Student: The target is UPF0246 protein CLL_A2361 from Clostridium botulinum: MLVVISPAKTLDFNNINETLPMTNPKFLKEAKILVEELKNYDSYSLGKLMKTSDKLSLLNKNRFDIWNESFDNSRQCLIAFKGEVFKGMDVGSFNIEDLFYTNDHLRILSGLYGVLNPFDGVNPYRLEMGTKLSFNNYKNLYDYWKDKLKYKLIEDIKSTGNNTLVNLASYEYFKSIEGIDILDTSINIVTPIFKEYRNGKYKIVTMKAKKARGLMVSFIMKNKINNIEDLKKFDLEGYLYNEDLSNNNNLVFTLEN

The starting nanobody is: EVQLVESGGGLVQAGGSLRLSCAASGFTFSSSAFGWYRQAPGKQRVVVAMITRSGLIDYPDSVKGRFTISRDNAKNTVYLQMNSLKPEDTAVYYCAKIGERFKAEDFHWGQGTQVTVSS

In silico complex, binder last:
């Protein structure tokens, strides 16, 4: 079974003395087309497009201006992304067997790259999938990517030997692959949901839920999980599978107080 | 004492083939992961192939389809078959035992073997 997650807004390209194999993103040519379009924006226009501060907009302008297809300034995206999901995953605790399993069983959605394998080399960038970039008769990035991401993911899901897709992405990113199970009816989508008991109700606490998504990825990769029944055994940081709140597609895990 | 001894390097024409061997001793071979790395003059050491104890294999795109890593647990030996060699493949090639933590300082390295590809 294959896991999908969102990227992070923050990247860290500090020196790392260790190297994994580095591969090219599947859609590197499509990413280059987007970068060339974004290079036509000045810092102010990028800020309007991406709803970013003047400082972050200038950083993004510089990132797109120096972006290239070579690996000179690249890092494997699994190591480069930072954020609550990636913090919860704790890739630094993975051994080489875990890292190779992760490369085969995890995909990271990206507004710029479409879909990334963990060992794919990325440059610093910021482009959210929901950004309304319009060009060459494309209305937005969902229109630009269309079915390309779904075809790659169908192939990758099947190569795992279990036609289950574990959705740990936000809706902004999952929307880019919505209908994958219509395009191929052999695909089964399951969505883990993390709730905390608060004030008499089970609620999603956004930052804790993002961390829990990362914990779920770590659980899957370290234990080589490849089926739904073993996925229900997730119990990190006090979460437990809750059958009463779950159905065939939504696997609810609850944290009690 | 962990020992890794590379052999099979040499001079070869572009388009040719070489097979490198890495004889390992002083540890449990079958429970270890290995890699082949190369270093061209003035450049950083970079990975060209990796193999886990369970036999999972990965390559950078620069050598994928041309290089093949394999292991023989009965002979305590790791191999690198290099086909369709190019001048840019010229480097010292190192065998590595990958440490429990994925950090180069925890790896054990062989002495290296020179590979020179002439045009």

Every structure and binding effect here is computed, not measured.

Is binder substitution M50S something I'd regret ordering?

Tutor: Probably; predicted binding gets far worse. In CDR2, numbering sequentially along each chain, M50 rests against the target's P21, I96 and F100. With serine, no reliable pose emerges. It is probably too short and polar to cover that hydrophobic patch.

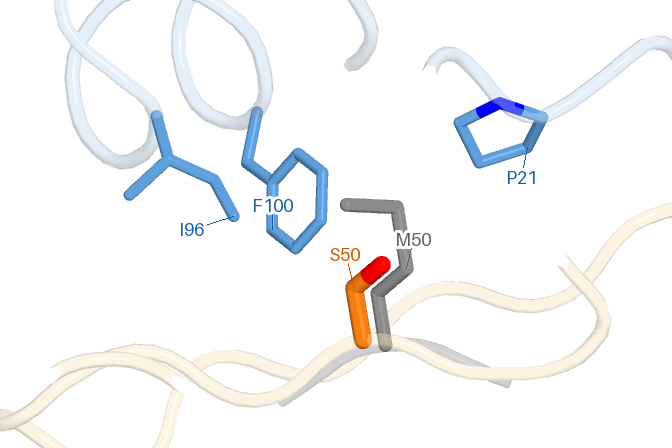
M50S by target P21, I96 and F100, with the old side chain gray, the new one orange and target residues blue. Each close-up shows one of several predicted models, with close polar atoms joined by dashes; the text counts only contacts that most of the models share.

Student: Real talk, is A104N bad news for binding?

Tutor: No, the prediction is about neutral. In CDR3, A104 only grazes target N17 and E18. Asparagine lies against E18 and hydrogen bonds to it, but may merely be replacing a bond to water. Alanine stays.

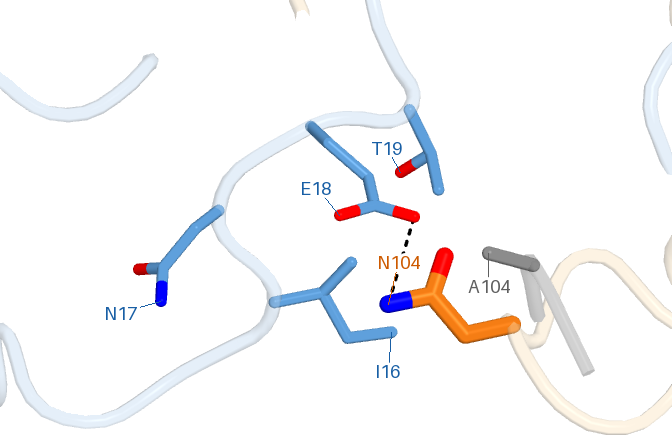
A104N by target N17, E18 and T19.

Student: In which direction does T52E push binding?

Tutor: Downward, in the prediction. T52 in CDR2 sits against target I96, E97 and F100. The variant has no dependable pose to inspect, but glutamate would plausibly put a negative charge next to the acidic E97.

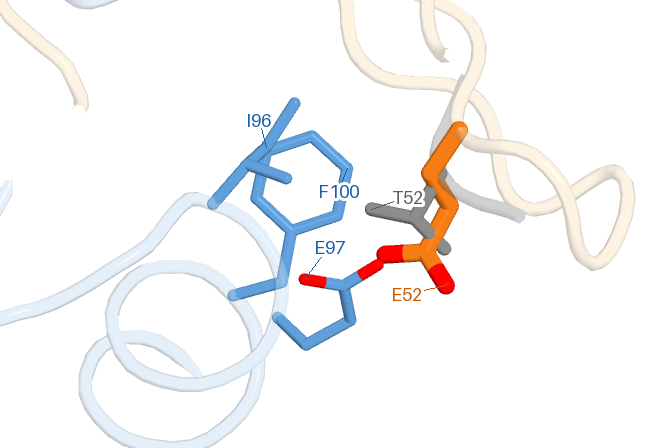
T52E by target I96, E97 and F100.

Student: Before I put L56F on the order sheet, does it hurt binding?

Tutor: Yes, modelled binding suffers. L56 in CDR2 leans on target F100. Pairing aromatic rings can be favorable, but this variant cannot be placed with confidence. Perhaps the larger, stiffer side chain fits poorly.

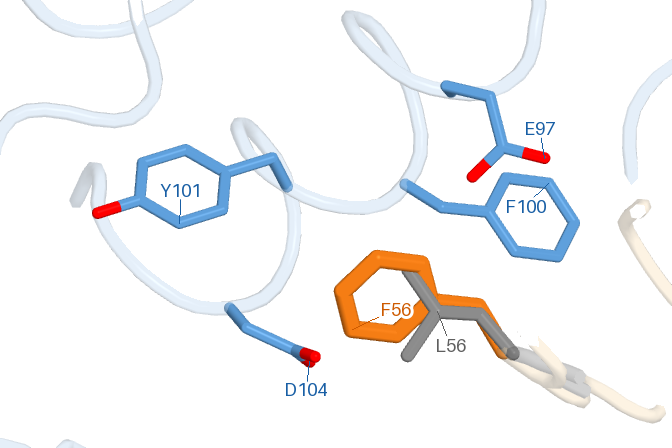
L56F by target E97, F100 and Y101.

Student: If I drop K103L from the panel, would I miss a better binder?

Tutor: Yes, keep it; it is predicted to bind better. Neither lysine nor leucine at this CDR3 position holds a consistent target contact, so direct contacts don't explain the gain. In the framework, Q44 now meets target I16, and V47 forms a backbone hydrogen bond with target E18, suggesting an indirect effect. The working design now carries K103L.

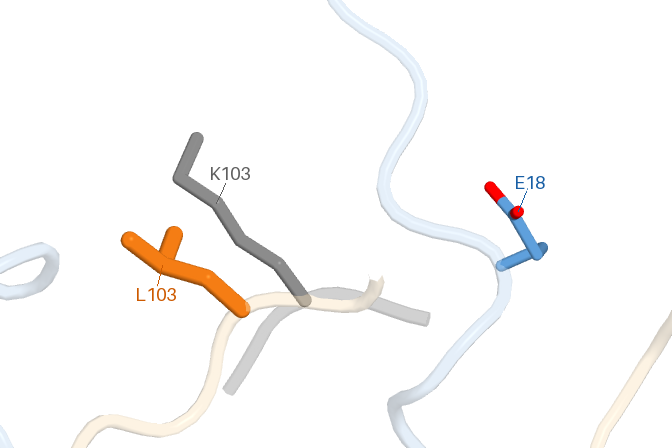
K103L by target E18.

Student: Does the variant with I57T and F102N lose affinity?

Tutor: No, it gains a great deal of predicted affinity, and both substitutions join the working design. Position 57 in CDR2 only skims target F100 before and after. In CDR3, F102 lies against target T19, L20, I96 and L99; asparagine keeps L99 and hydrogen bonds to T19 through both backbone and side chain.

Binder R53 also gains a salt bridge to target E97, while the recent Q44 and V47 contacts disappear, as does binder Y37's hydrogen bond to the target's T19 backbone. The new polar contacts may outweigh those losses, but neither substitution can be credited alone.

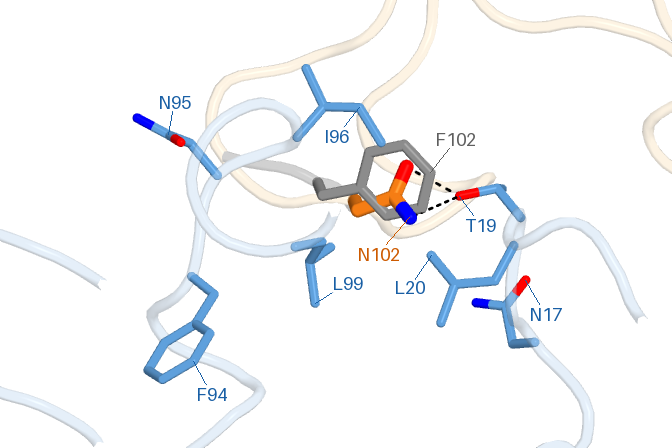
F102N by target T19, L20, I96 and L99.

Student: Would I regret ordering A104H?

Tutor: Probably; computed binding gets far worse. Alanine brushes target N17 and T19, whereas histidine settles against target G92. Binder L103 now reaches target L20 and I96, and binder Y37 regains its bond, but binder N102 loses its side-chain bond to T19 and its contact with L99. The bulky ring seems to rearrange CDR3 at a cost.

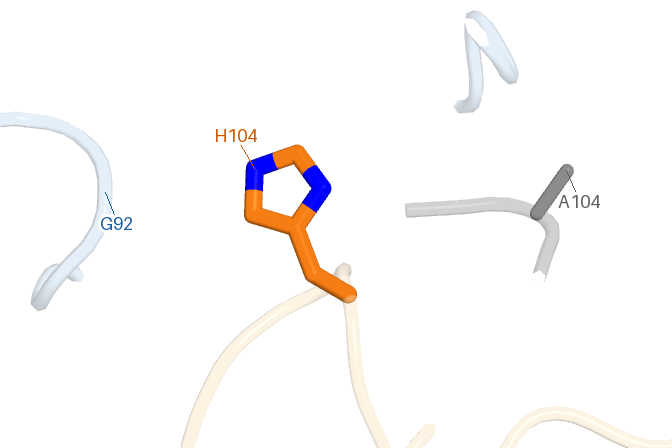
A104H by target G92, with the old binder laid onto the new pose.

Student: Are M50S and L56S together bad news for binding?

Tutor: Yes, predicted binding suffers badly, with no trustworthy pose. In the working design, both CDR2 residues touch target F100, and methionine also covers P21 and I96. Serines presumably strip away that hydrophobic cover. Since M50S alone is already damaging in the starting design, the share due to L56S is unknown.

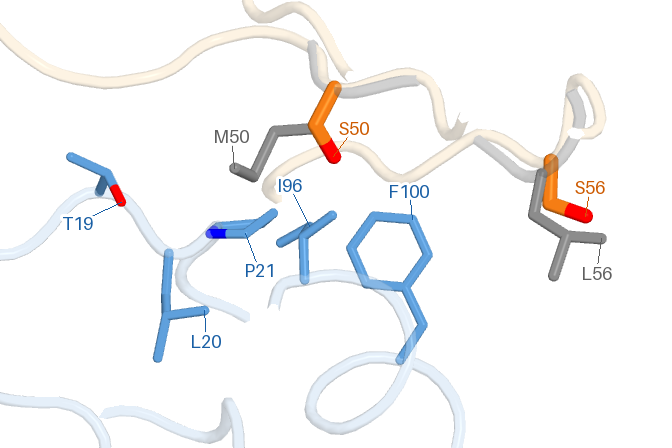
M50S and L56S by target P21, I96 and F100, with the variant laid onto the earlier design's pose.

Student: Which way does E105D push binding?

Tutor: Sharply downward, as modelled. E105 in CDR3 just grazes target N17, and the shorter aspartate has no lasting target contact, though binder Y37 regains its bond to target T19. The charge is unchanged, so reach or loop shape may matter, but such a faint contact doesn't explain so large a drop.

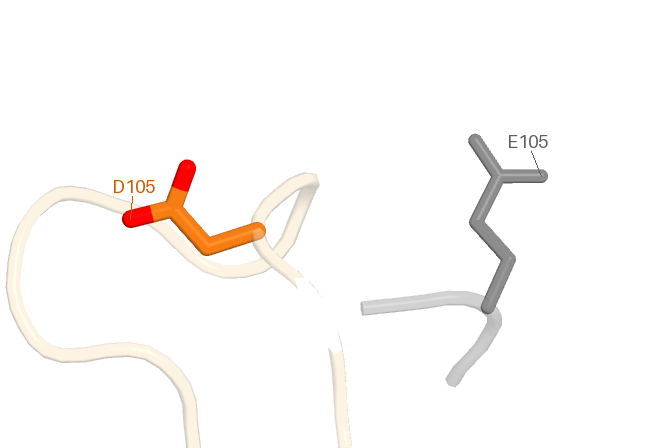
E105D, with the old binder laid onto the new pose and no target residue close enough to draw.

Student: Before I order E105H, tell me: does it hurt binding?

Tutor: Yes, binding is expected to suffer. Histidine also gives up the light touch on target N17, even as binder Y37 and V47 recover hydrogen bonds to the target backbone at T19 and E18. The contacts again leave the cause unclear, and the working design keeps glutamate.

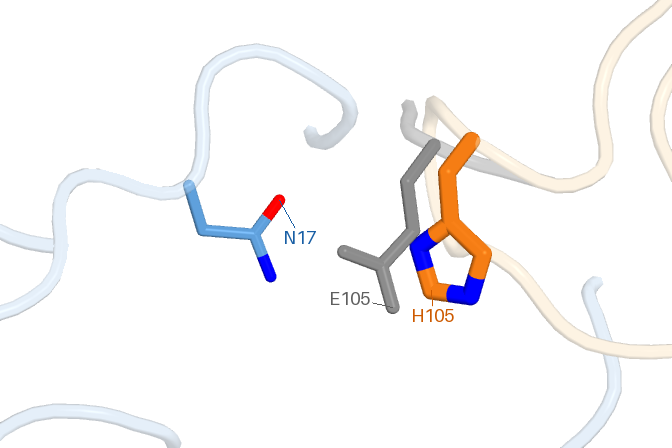
E105H by target N17.

Student: Suppose I drop the variant pairing N102R with L103V. Would I miss a better binder?

Tutor: No, drop it; predicted binding declines steeply. Arginine keeps the backbone bond to target T19 but loses asparagine's side-chain bond there. It reaches the target backbone at V91 and F94 and lies along I96 and L99. Binder position 103 trades a glancing contact with target N17 for one with T19.

Elsewhere, binder Y37, M50 and T52 gain contacts, but R53 loses its salt bridge to target E97, and binder L56 and P60 part from target F100 and P21. The binder may be shifting into a poorer fit, through either substitution or both.

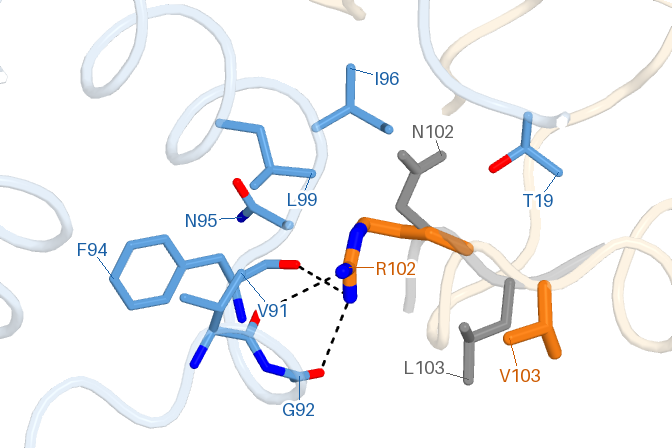
N102R and L103V by target T19, V91, F94, I96 and L99.

Student: Does the N102V variant lose affinity?

Tutor: No, it gains predicted affinity and becomes the working design. Valine gives up asparagine's hydrogen bonds to target T19 and nestles against N95, I96 and L99. Binder A33 now touches target I96, binder V46 meets target E18, and Y37's bond returns, although binder L56 leaves target F100. A compact nonpolar side chain appears to suit this largely hydrophobic spot at the start of a target helix.

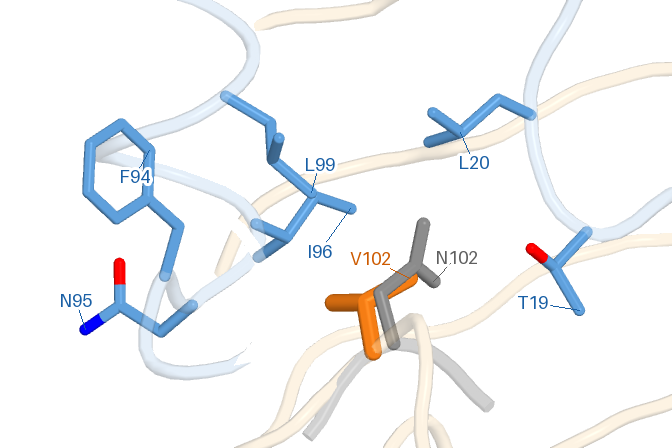
N102V by target T19, N95, I96 and L99.

Student: On this working design, is M50S something I'd regret ordering?

Tutor: Probably; computed binding is again far worse. This time there is a pose to read: serine keeps target F100 but loses P21 and I96. Binder A33 also loses I96, and binder R53 loses its backbone hydrogen bond to target E97. That supports the idea that methionine spans the patch and steadies nearby contacts.

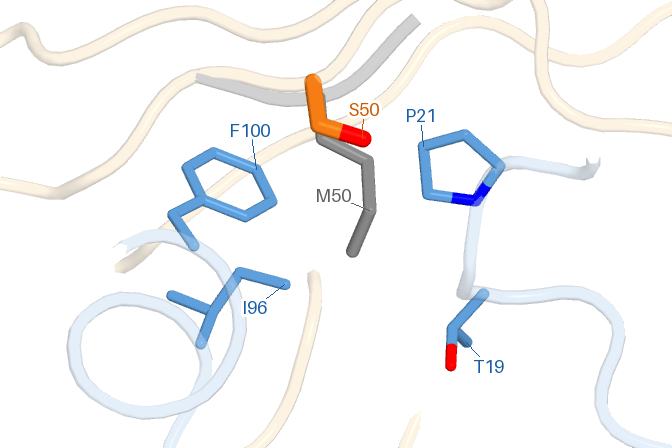
M50S by target P21, I96 and F100.

Student: Real talk, is M50W bad news for binding?

Tutor: Yes, predicted binding suffers greatly. Tryptophan keeps methionine's partners and adds target L20, L99 and F119. Binder L56 returns to target F100, and binder E100 and V102 form backbone bonds with target N95 and F94. Yet binder R53's backbone bond to target E97 is lost, as with serine. The large ring may wedge the surfaces into a less favorable arrangement despite touching more of the target.

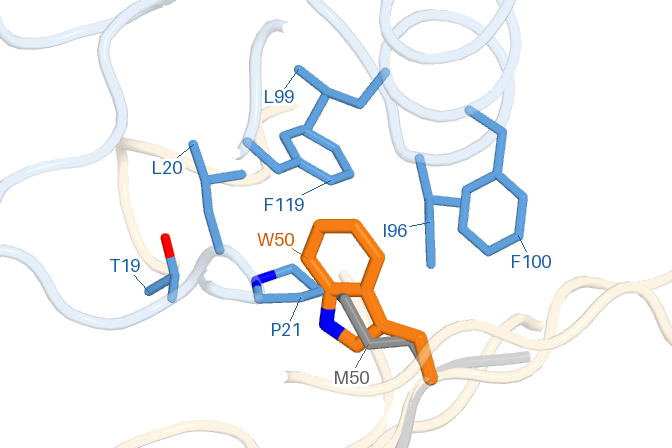
M50W by target L20, P21, I96, L99, F100 and F119.

Student: Which design comes out best overall?

Tutor: The one carrying I57T, F102V and K103L, predicted to bind far better than the start, with a confidently modelled interface: EVQLVESGGGLVQAGGSLRLSCAASGFTFSSSAFGWYRQAPGKQRVVVAMITRSGLTDYPDSVKGRFTISRDNAKNTVYLQMNSLKPEDTAVYYCAKIGERVLAEDFHWGQGTQVTVSS

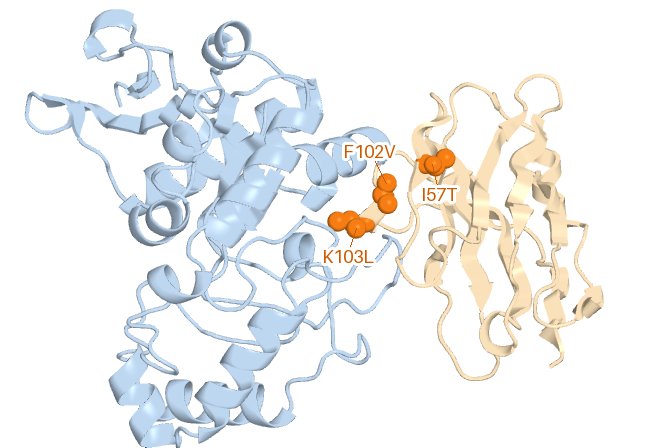
The final complex, with the target pale blue, the binder pale orange and the I57T, F102V and K103L side chains as orange spheres.

Student: So what does this target want from a binder?

Tutor: The predictions favor well-sized nonpolar side chains over the target's L20, P21, I96, L99 and F100. On the binder, that means flexible methionine at 50, compact valine at 102 and leucine at 103, which in the final complex touches target L20, I79 and V91. Framework V47 and P60 also cover target P21.

Polar contacts surround that patch. Binder R53 pairs with target E97, binder Y37 and D61 bond to the backbone of the target loop from T19 to N24, and binder E105 ends up bonded to target N17. Of these, only 105 is varied, and glutamate is preferred to aspartate or histidine.

The predictions also disfavor serine or tryptophan at binder position 50, glutamate at 52, phenylalanine at 56, histidine at 104, and arginine at 102 combined with valine at 103. They appear to reward fit more than added bulk or extra hydrogen bonds.